Student: What chemical problem does this site pose?

Tutor: The target, an SGNH hydrolase-type esterase domain-containing protein from a Bacteroidota bacterium, mixes hydrophobic side chains with polar groups and exposed loop backbone. A binder must cover the former without stranding the latter. The structures and binding outcomes here are all predictions, with no affinity measurements behind them.

Student: The target sequence is MDRKKKVLFIGDSLTEWFQLEKYFPDVGIINEGIAGDTTYGVLERLDGIIENQVDMIFLMIGINDVFNSFQKDDIIENQELIIEQVLTHVNGTKVIVQSLLPVNETMLGSPGYLNKLIRYINQELKSHCDARKLTYLNLFPDFLEGKEMKKEYTTDGGHLSPAGYDLWAEKIRAFIG

The starting binder is LEEQLRPVYYRIEQLQFILFRLRLRLEAAEEREREDGEDASEEIAAIEAAIREGEEQHARAQRRKAELRRREEELRRQ

Structure prediction before any mutation:
């Protein structure tokens, strides 16, 4: 008897556009990425999406908060609220919290503060995960060339190329499989 | 309802990214005026107008999203 593992992904456009079923055809993928979504948007819908029992949850959310210039402390607080709410509803589910990815600041035309901000948010996210003994998957350094996301991994500085998704799939395969 | 929501999500994503890049351009134009003494008033006004238009479009898309999600929730509770 060979039950398909059920794996839930929560996030924004990065997650929504991740063609997970192509990378993991033997896994029951539940993709709850919504393009444009923020930590506030995930909080609003979270009860509905964590209702059903799954074997594993991957969470990545917050880059749209950064793009909307939300204050870092509010982003961090909301990420922590999402994690805590997930933990109160799961039973036997492995939760993997993923770092935010870097951006390519040159392609975005940014003066160079975005990846510093993202790194700070990721540090606080890791600290929260450590305090809860949760798995934290630090993807941020894997996507870098120098101080910003490698050009190969992005189409416009904020969205992933096919090569970017290949890398992301590679990094999560050990957890799913 | 999912077929109706997906284009709205995409529109919101595109508008948020457009607005973000416009705000970066506004910062750059304002800095040139401050640092270099360049008269960028026409450029700044044009960017500000584009931001206002984008914010209006974004608000409309957000309202459409909220309406569709409310209908989806109502159907699930039946």
């Amino acid at each position: 008897m060979d039950r398909k593992k059920k794996v839930l992904f929560i996030g924004d456009s990065l997650t929504e556009w991740f063609q997970l079923e192509k990378y993991f055809p033997d896994v029951g993928i539940i993709n709850e990425g919504i393009a444009g979504d923020t930590t506030y948007g995930v909080l609003e819908r979270l009860d509905g999406i964590i209702e059903n029992q799954v074997d594993m949850i991957f969470l990545m959310i917050g880059i749209n908060d950064v793009f909307n210039s939300f204050q870092k402390d509010d982003i961090i607080e909301n990420q922590e609220l999402i994690i805590e709410q997930v933990l109160t509803h799961v039973n036997g589910t492995k939760v993997i919290v993923q770092s935010l990815l870097p951006v390519n600041e040159t392609m975005l035309g940014s003066p160079g503060y975005l990846n510093k901000l993202i790194r700070y948010i990721n540090q606080e996210l890791k600290s929260h995960c450590d305090a809860r003994k949760l798995t934290y998957l630090n993807l941020f350094p894997d996507f870098l060339e120098g101080k910003e996301m490698k050009k190969e991994y992005t189409t416009d500085g904020g969205h992933l190329s096919p090569a970017g998704y290949d890398l992301w799939a590679e990094k999560i395969r050990a957890f799913i499989g | 309802l999912e077929e109706q929501l997906r284009p709205v999500y995409y529109r919101i994503e595109q508008l948020q990214f457009i607005l973000f890049r416009l705000r970066l351009r506004l910062e750059a134009a304002e800095e040139r005026e401050r640092e270099d003494g360049e008269d960028a008033s026409e450029e700044i006004a044009a960017i500000e107008a584009a931001i206002r238009e984008g914010e209006e479009q974004h608000a409309r898309a957000q309202r459409r999203k909220a309406e569709l999600r409310r209908r989806e929730e109502e159907l699930r509770r039946q």

We begin with L to F at binder position 24, where the leucine rests against target S110. What happens?

Tutor: Predicted binding is reduced. The ring reaches target P111, Y113 and L114 too, but binder E13 loses its packing against target W17. Extra bulk may shift the helix.

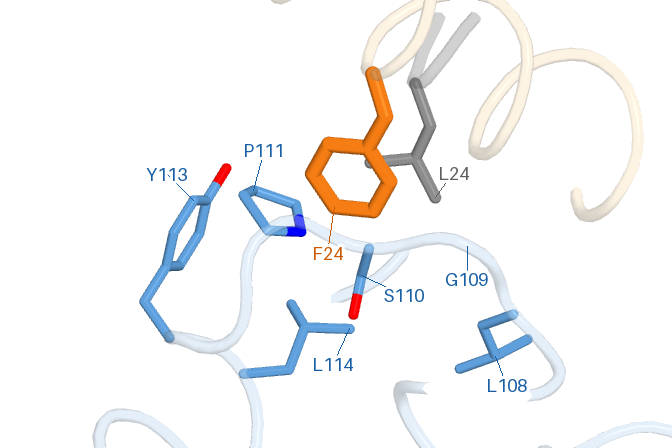
L to F at position 24 near target S110, P111 and Y113, with the old side chain gray, the new one orange and target residues blue. Only one of the repeated predictions is pictured each time, with dashes for its possible hydrogen bonds; only those that persist from model to model count as bonds in the text.

Student: What about E to R at position 35, which has no steady target contact?

Tutor: Predicted binding is essentially unchanged, so the parent sequence stays. Arginine also finds no partner, although binder Q16 gains a hydrogen bond to target N68.

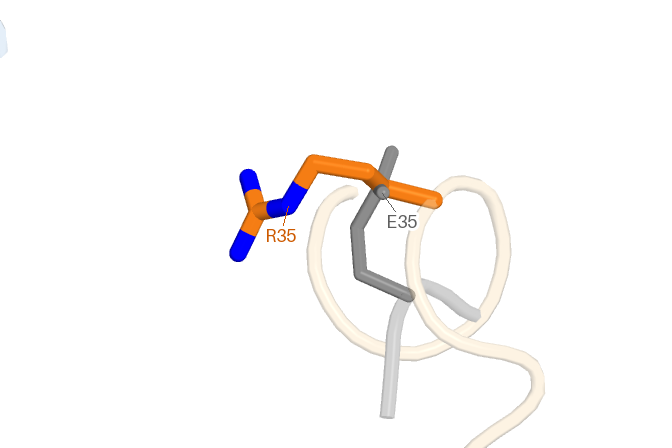
E to R at position 35, with no target residue close enough to show.

Student: Consider F to P at position 17 with R to K at 21. The phenylalanine sits against target F67, L108, D156, G158 and H159, while the arginine grazes M107.

Tutor: Predicted binding is greatly reduced, with no reliable docking. Proline removes a well-surrounded ring and tends to disrupt helices, making it the likelier cause.

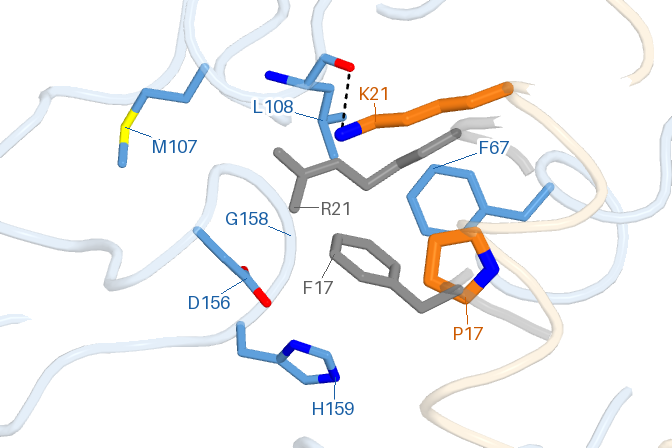
F to P at position 17 and R to K at 21, near target F67, L108 and H159.

Student: And E to R at position 72, on the second helix without steady target contact?

Tutor: This mutation is computed to be favorable and enters the parent sequence. Arginine makes no steady contact either, so the contacts leave the gain unexplained.

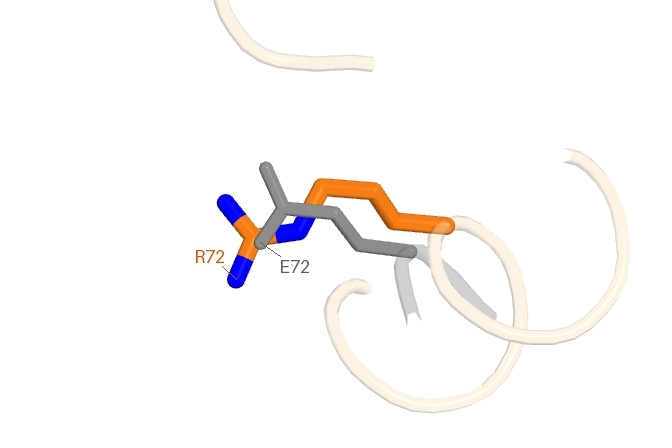
E to R at position 72, with no target residue within drawing range.

Student: Take Y to N at position 9, R to K at 21, L to E at 24 and R to K at 69. In order, the old residues lie against target I34, brush L108 and its neighbors, touch S110 and sit near the like-charged R45.

Tutor: The set is computed to be strongly unfavorable. E24 hydrogen-bonds to target Y113, but N9 only skims I34, and binder Q16 loses its bond to the target's G36 backbone. Lost hydrophobic packing may matter, though no mutation is isolated.

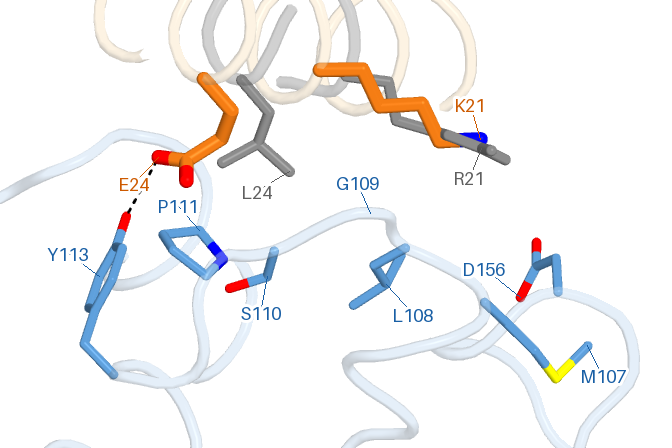
L to E at position 24 and R to K at 21, near target L108, S110 and Y113.

Student: What of D to S at position 39, a loop residue that makes no steady target contact?

Tutor: It leaves predicted binding about the same and is not kept. Serine also stays clear, while binder E13 loses some packing against target S13 and H159.

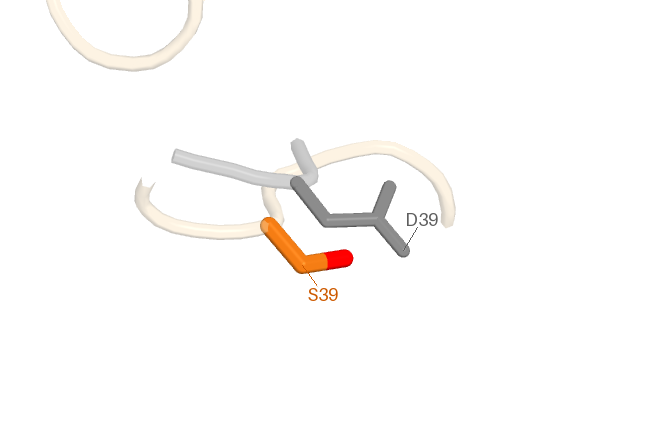
D to S at position 39, with no target residue near enough to draw.

Student: Now Y to H at position 9, E to Q at 13, F to E at 17 and F to Y at 20. Y9 covers target I34, E13 hydrogen-bonds to target S13, H159 and the G36 backbone, and both phenylalanines meet target F67 and L108.

Tutor: Predicted binding is sharply reduced, and no dependable pose emerges. Neutralizing a hydrogen-bonding carboxylate could hurt, as could placing a charge beside target D156, but the effects cannot be separated.

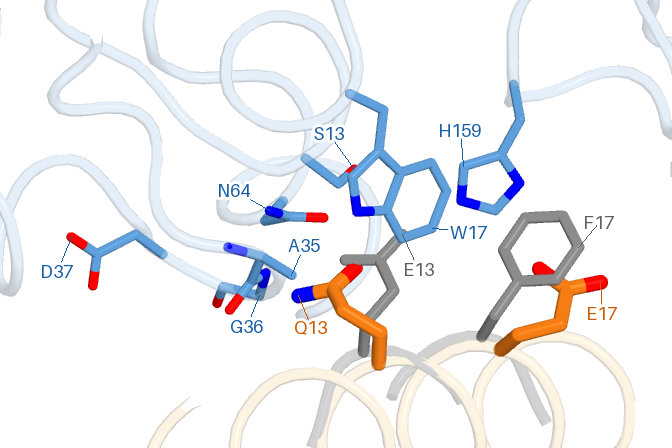
E to Q at position 13 and F to E at 17, overlaid on the earlier design's pose near target S13, G36 and H159.

Student: How about R to D at position 6 with Y to F at 9? The arginine grazes target E16, and the tyrosine leans on target I34.

Tutor: Together they are computed to be highly unfavorable. F9 still meets I34, but D6 puts a negative charge near E16, suggesting repulsion.

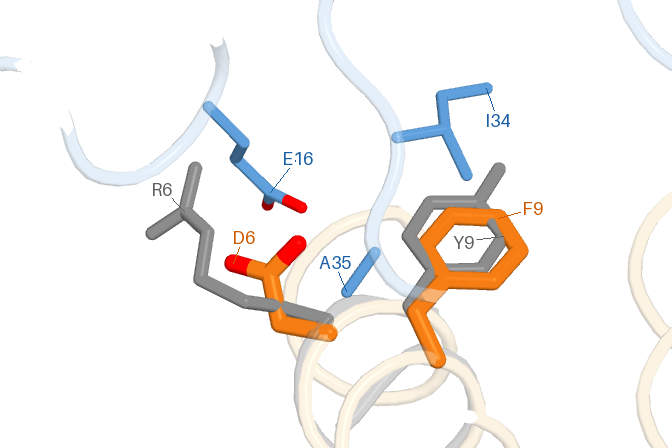
Y to F at position 9 and R to D at 6, near target E16, I34 and A35.

Student: What does L to F at position 24 do with R72 present? The leucine still touches target S110.

Tutor: Again, predicted binding is reduced. The ring now meets target G109, S110 and P111, a loop that may suit a smaller or more flexible side chain.

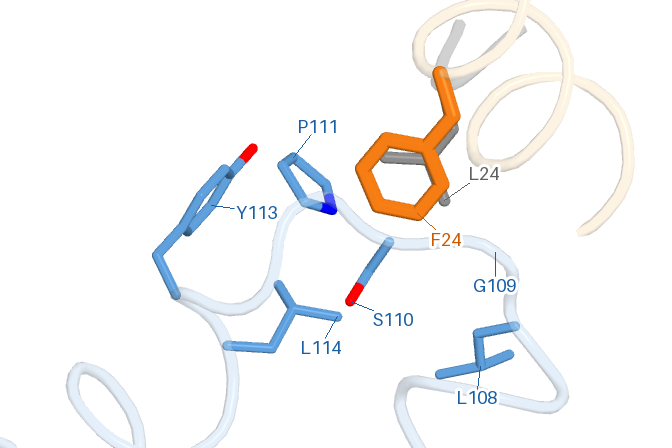
L to F at position 24 beside target G109, S110 and P111.

Student: Then Y to F at position 10 with R to K at 21? Y10 lies against target W17, and R21 brushes target M107, L108 and D156.

Tutor: Predicted binding is roughly unchanged, and the parent sequence stands. F10 keeps the W17 contact, so the ring seems sufficient. K21 grazes L108 and appears tolerated, pointing to other mutations in the earlier designs that carried it.

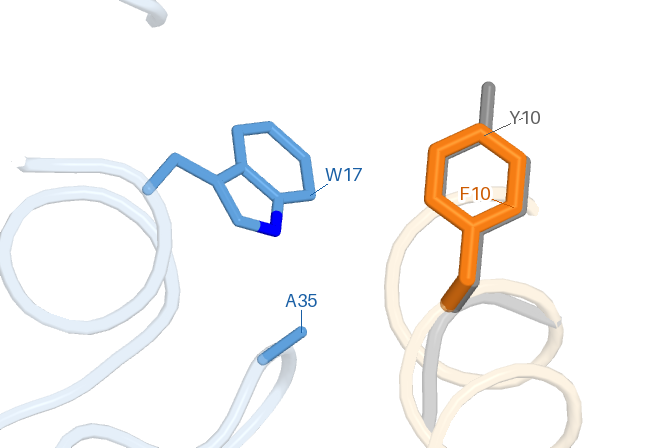
Y to F at position 10 beside target W17 and A35.

Student: Suppose we pair Y to V at position 9 with L to E at 24, whose current residues touch target I34 and S110 respectively.

Tutor: Predicted binding is severely reduced, and the placement becomes uncertain. Valine is shorter and less helix-friendly, while glutamate trades a hydrophobic contact for charge. Either could contribute.

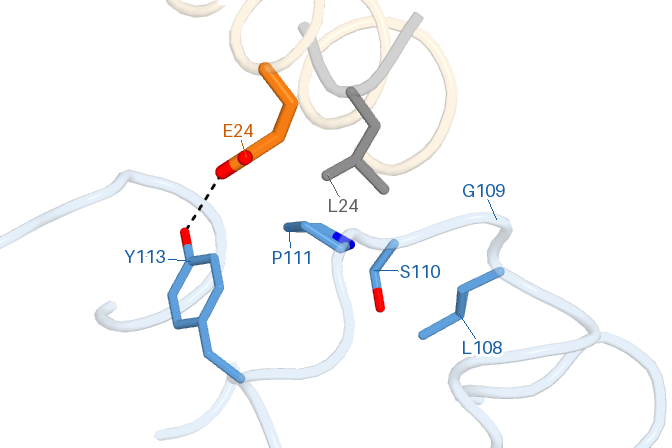
L to E at position 24 near target L108, S110 and Y113.

Student: And Y to F at position 9 alone, where tyrosine meets target I34?

Tutor: That is computed to be unfavorable. Phenylalanine retains the contact, so the hydroxyl seems to matter for a reason the contacts do not reveal. The loss is smaller than with D6 present, suggesting that aspartate carried its own cost.

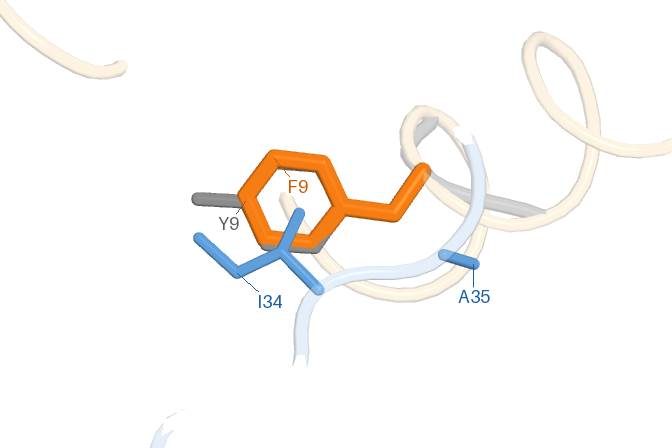
Y to F at position 9 beside target I34 and A35.

Student: What about E to D at position 13 with L to M at 24? E13 bonds to target S13, H159 and the G36 backbone and touches W17, while L24 meets target S110.

Tutor: Predicted binding is improved, and both join the parent sequence. D13 keeps those hydrogen bonds but no longer packs against W17, and M24 still touches S110. The shorter acid may fit with less strain, but neither mutation can be credited alone.

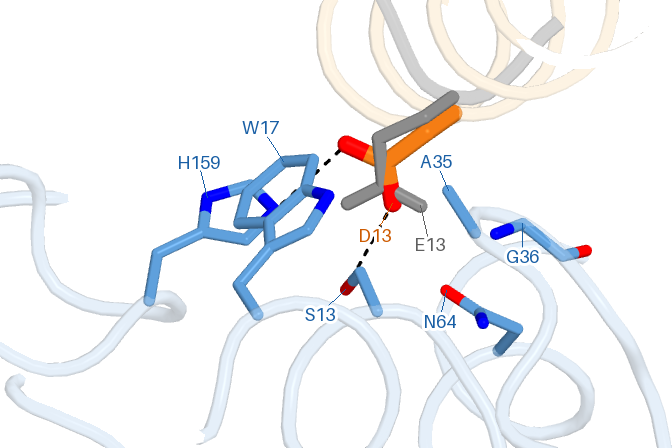
E to D at position 13 near target S13, G36 and H159.

Student: Take R to Y at position 6 with Q to T at 16. R6 skims target E16, while binder Q16 bonds to the target's G36 backbone and touches N68.

Tutor: With predicted binding about the same, neither is kept. Y6 still skims E16, and T16 only grazes target N64, F67 and N68. Binder F20 gains contact with target S110, perhaps offsetting the lost bond.

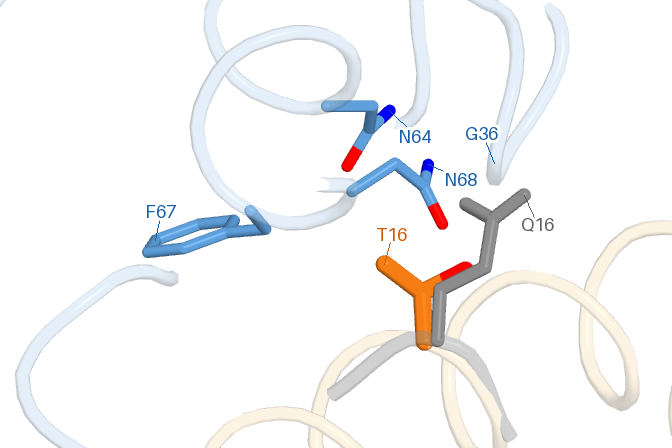
Q to T at position 16 near target G36, N64 and N68.

Student: Consider R to H at position 11, F to L at 20, M to L at 24 and D to S at 39. F20 covers target F67, L108 and L114, M24 touches target S110, and the others lack steady contacts.

Tutor: The combination is computed to be favorable and becomes the parent sequence. L20 keeps F67 and L108, L24 spreads across target L108, G109, S110 and Y113, and binder E27 gains a hydrogen bond to Y113. H11 and S39 stay clear. A smaller residue at 20 may let the helix settle closer, though its effect is not isolated.

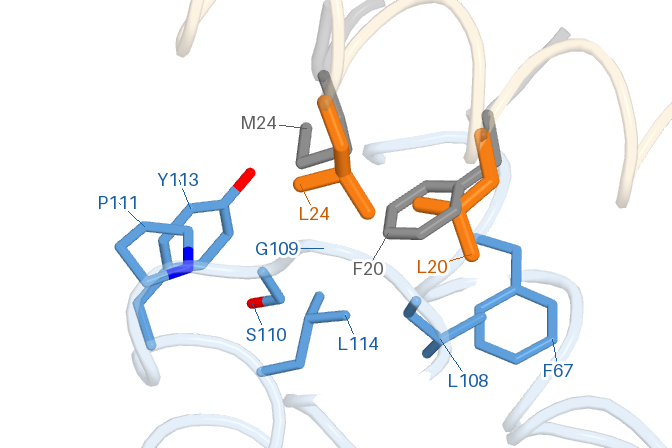
M to L at position 24 and F to L at 20, near target F67, L108 and Y113.

Student: And D to E at position 13 with L to H at 24? The aspartate bonds to target S13 and H159, and the leucine covers the target's L108 loop and Y113.

Tutor: Predicted binding is greatly reduced, without a trustworthy pose. Glutamate docked in earlier designs, so the polar histidine ring is more suspect, though the longer acid may also suit this parent sequence poorly.

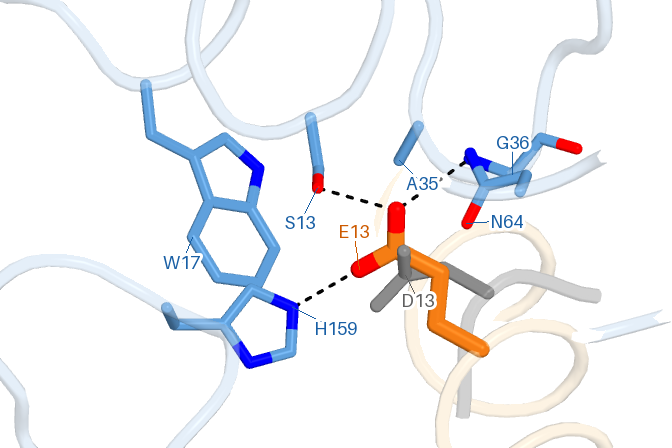
D to E at position 13 near target S13, G36 and H159.

Student: What of R to K at position 6 with Q to A at 14? R6 grazes target E16, and Q14 grazes target W17 and H159.

Tutor: Predicted binding is effectively unchanged, so the parent sequence remains. K6 keeps a positive charge near E16, and A14 loses only marginal contacts. Binder Y10 gains a hydrogen bond to W17 without evident benefit.

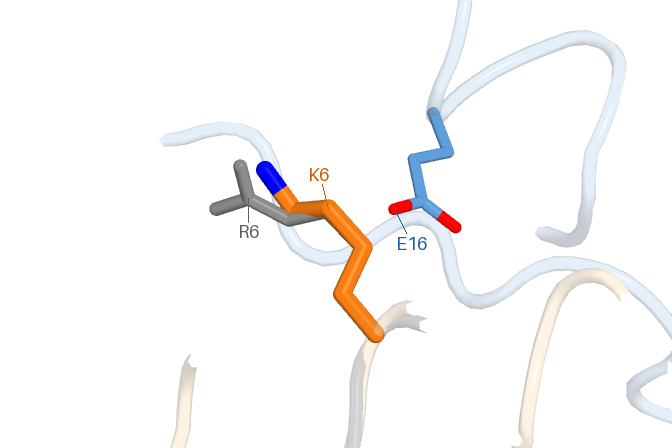
R to K at position 6 beside target E16.

Student: Which design is best overall?

Tutor: The one carrying H11, D13, L20, S39 and R72, with L24 restored. Its predicted binding is greatly improved over the start, and its interface is modelled with confidence.

Its sequence is LEEQLRPVYYHIDQLQFILLRLRLRLEAAEEREREDGESASEEIAAIEAAIREGEEQHARAQRRKAELRRRREELRRQ

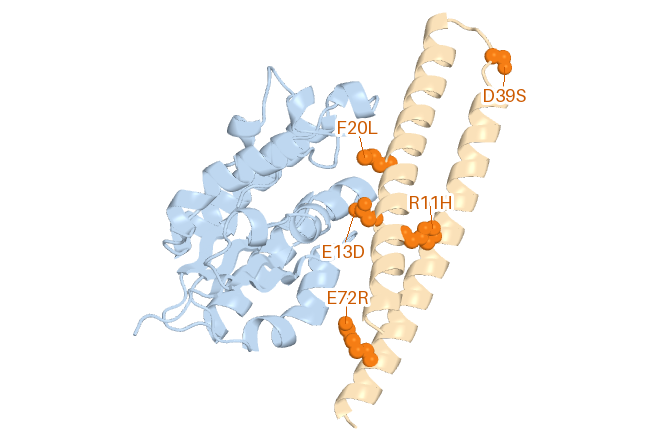
The final complex, with the target pale blue, the binder pale orange and side chains that differ from the start as orange spheres.

Student: So what does this target want from a binder?

Tutor: The predictions favor one helix combining a polar anchor with hydrophobic packing. Position 13 carries an acid, aspartate in the best design, bonding to target S13 and H159. Tyrosine at 9 covers target I34, an aromatic ring at 10 meets target W17, and phenylalanine at 17 sits among target F67, L108 and H159. Leucines at 20 and 24 follow the surface from target F67 to Y113, where binder E27 adds a hydrogen bond.

The predictions argue against phenylalanine at 9 or 24 and probably an acid at 6. Less certainly, since they came with other mutations, they also disfavor proline or charge at 17, smaller residues at 9 and polar ones at 24.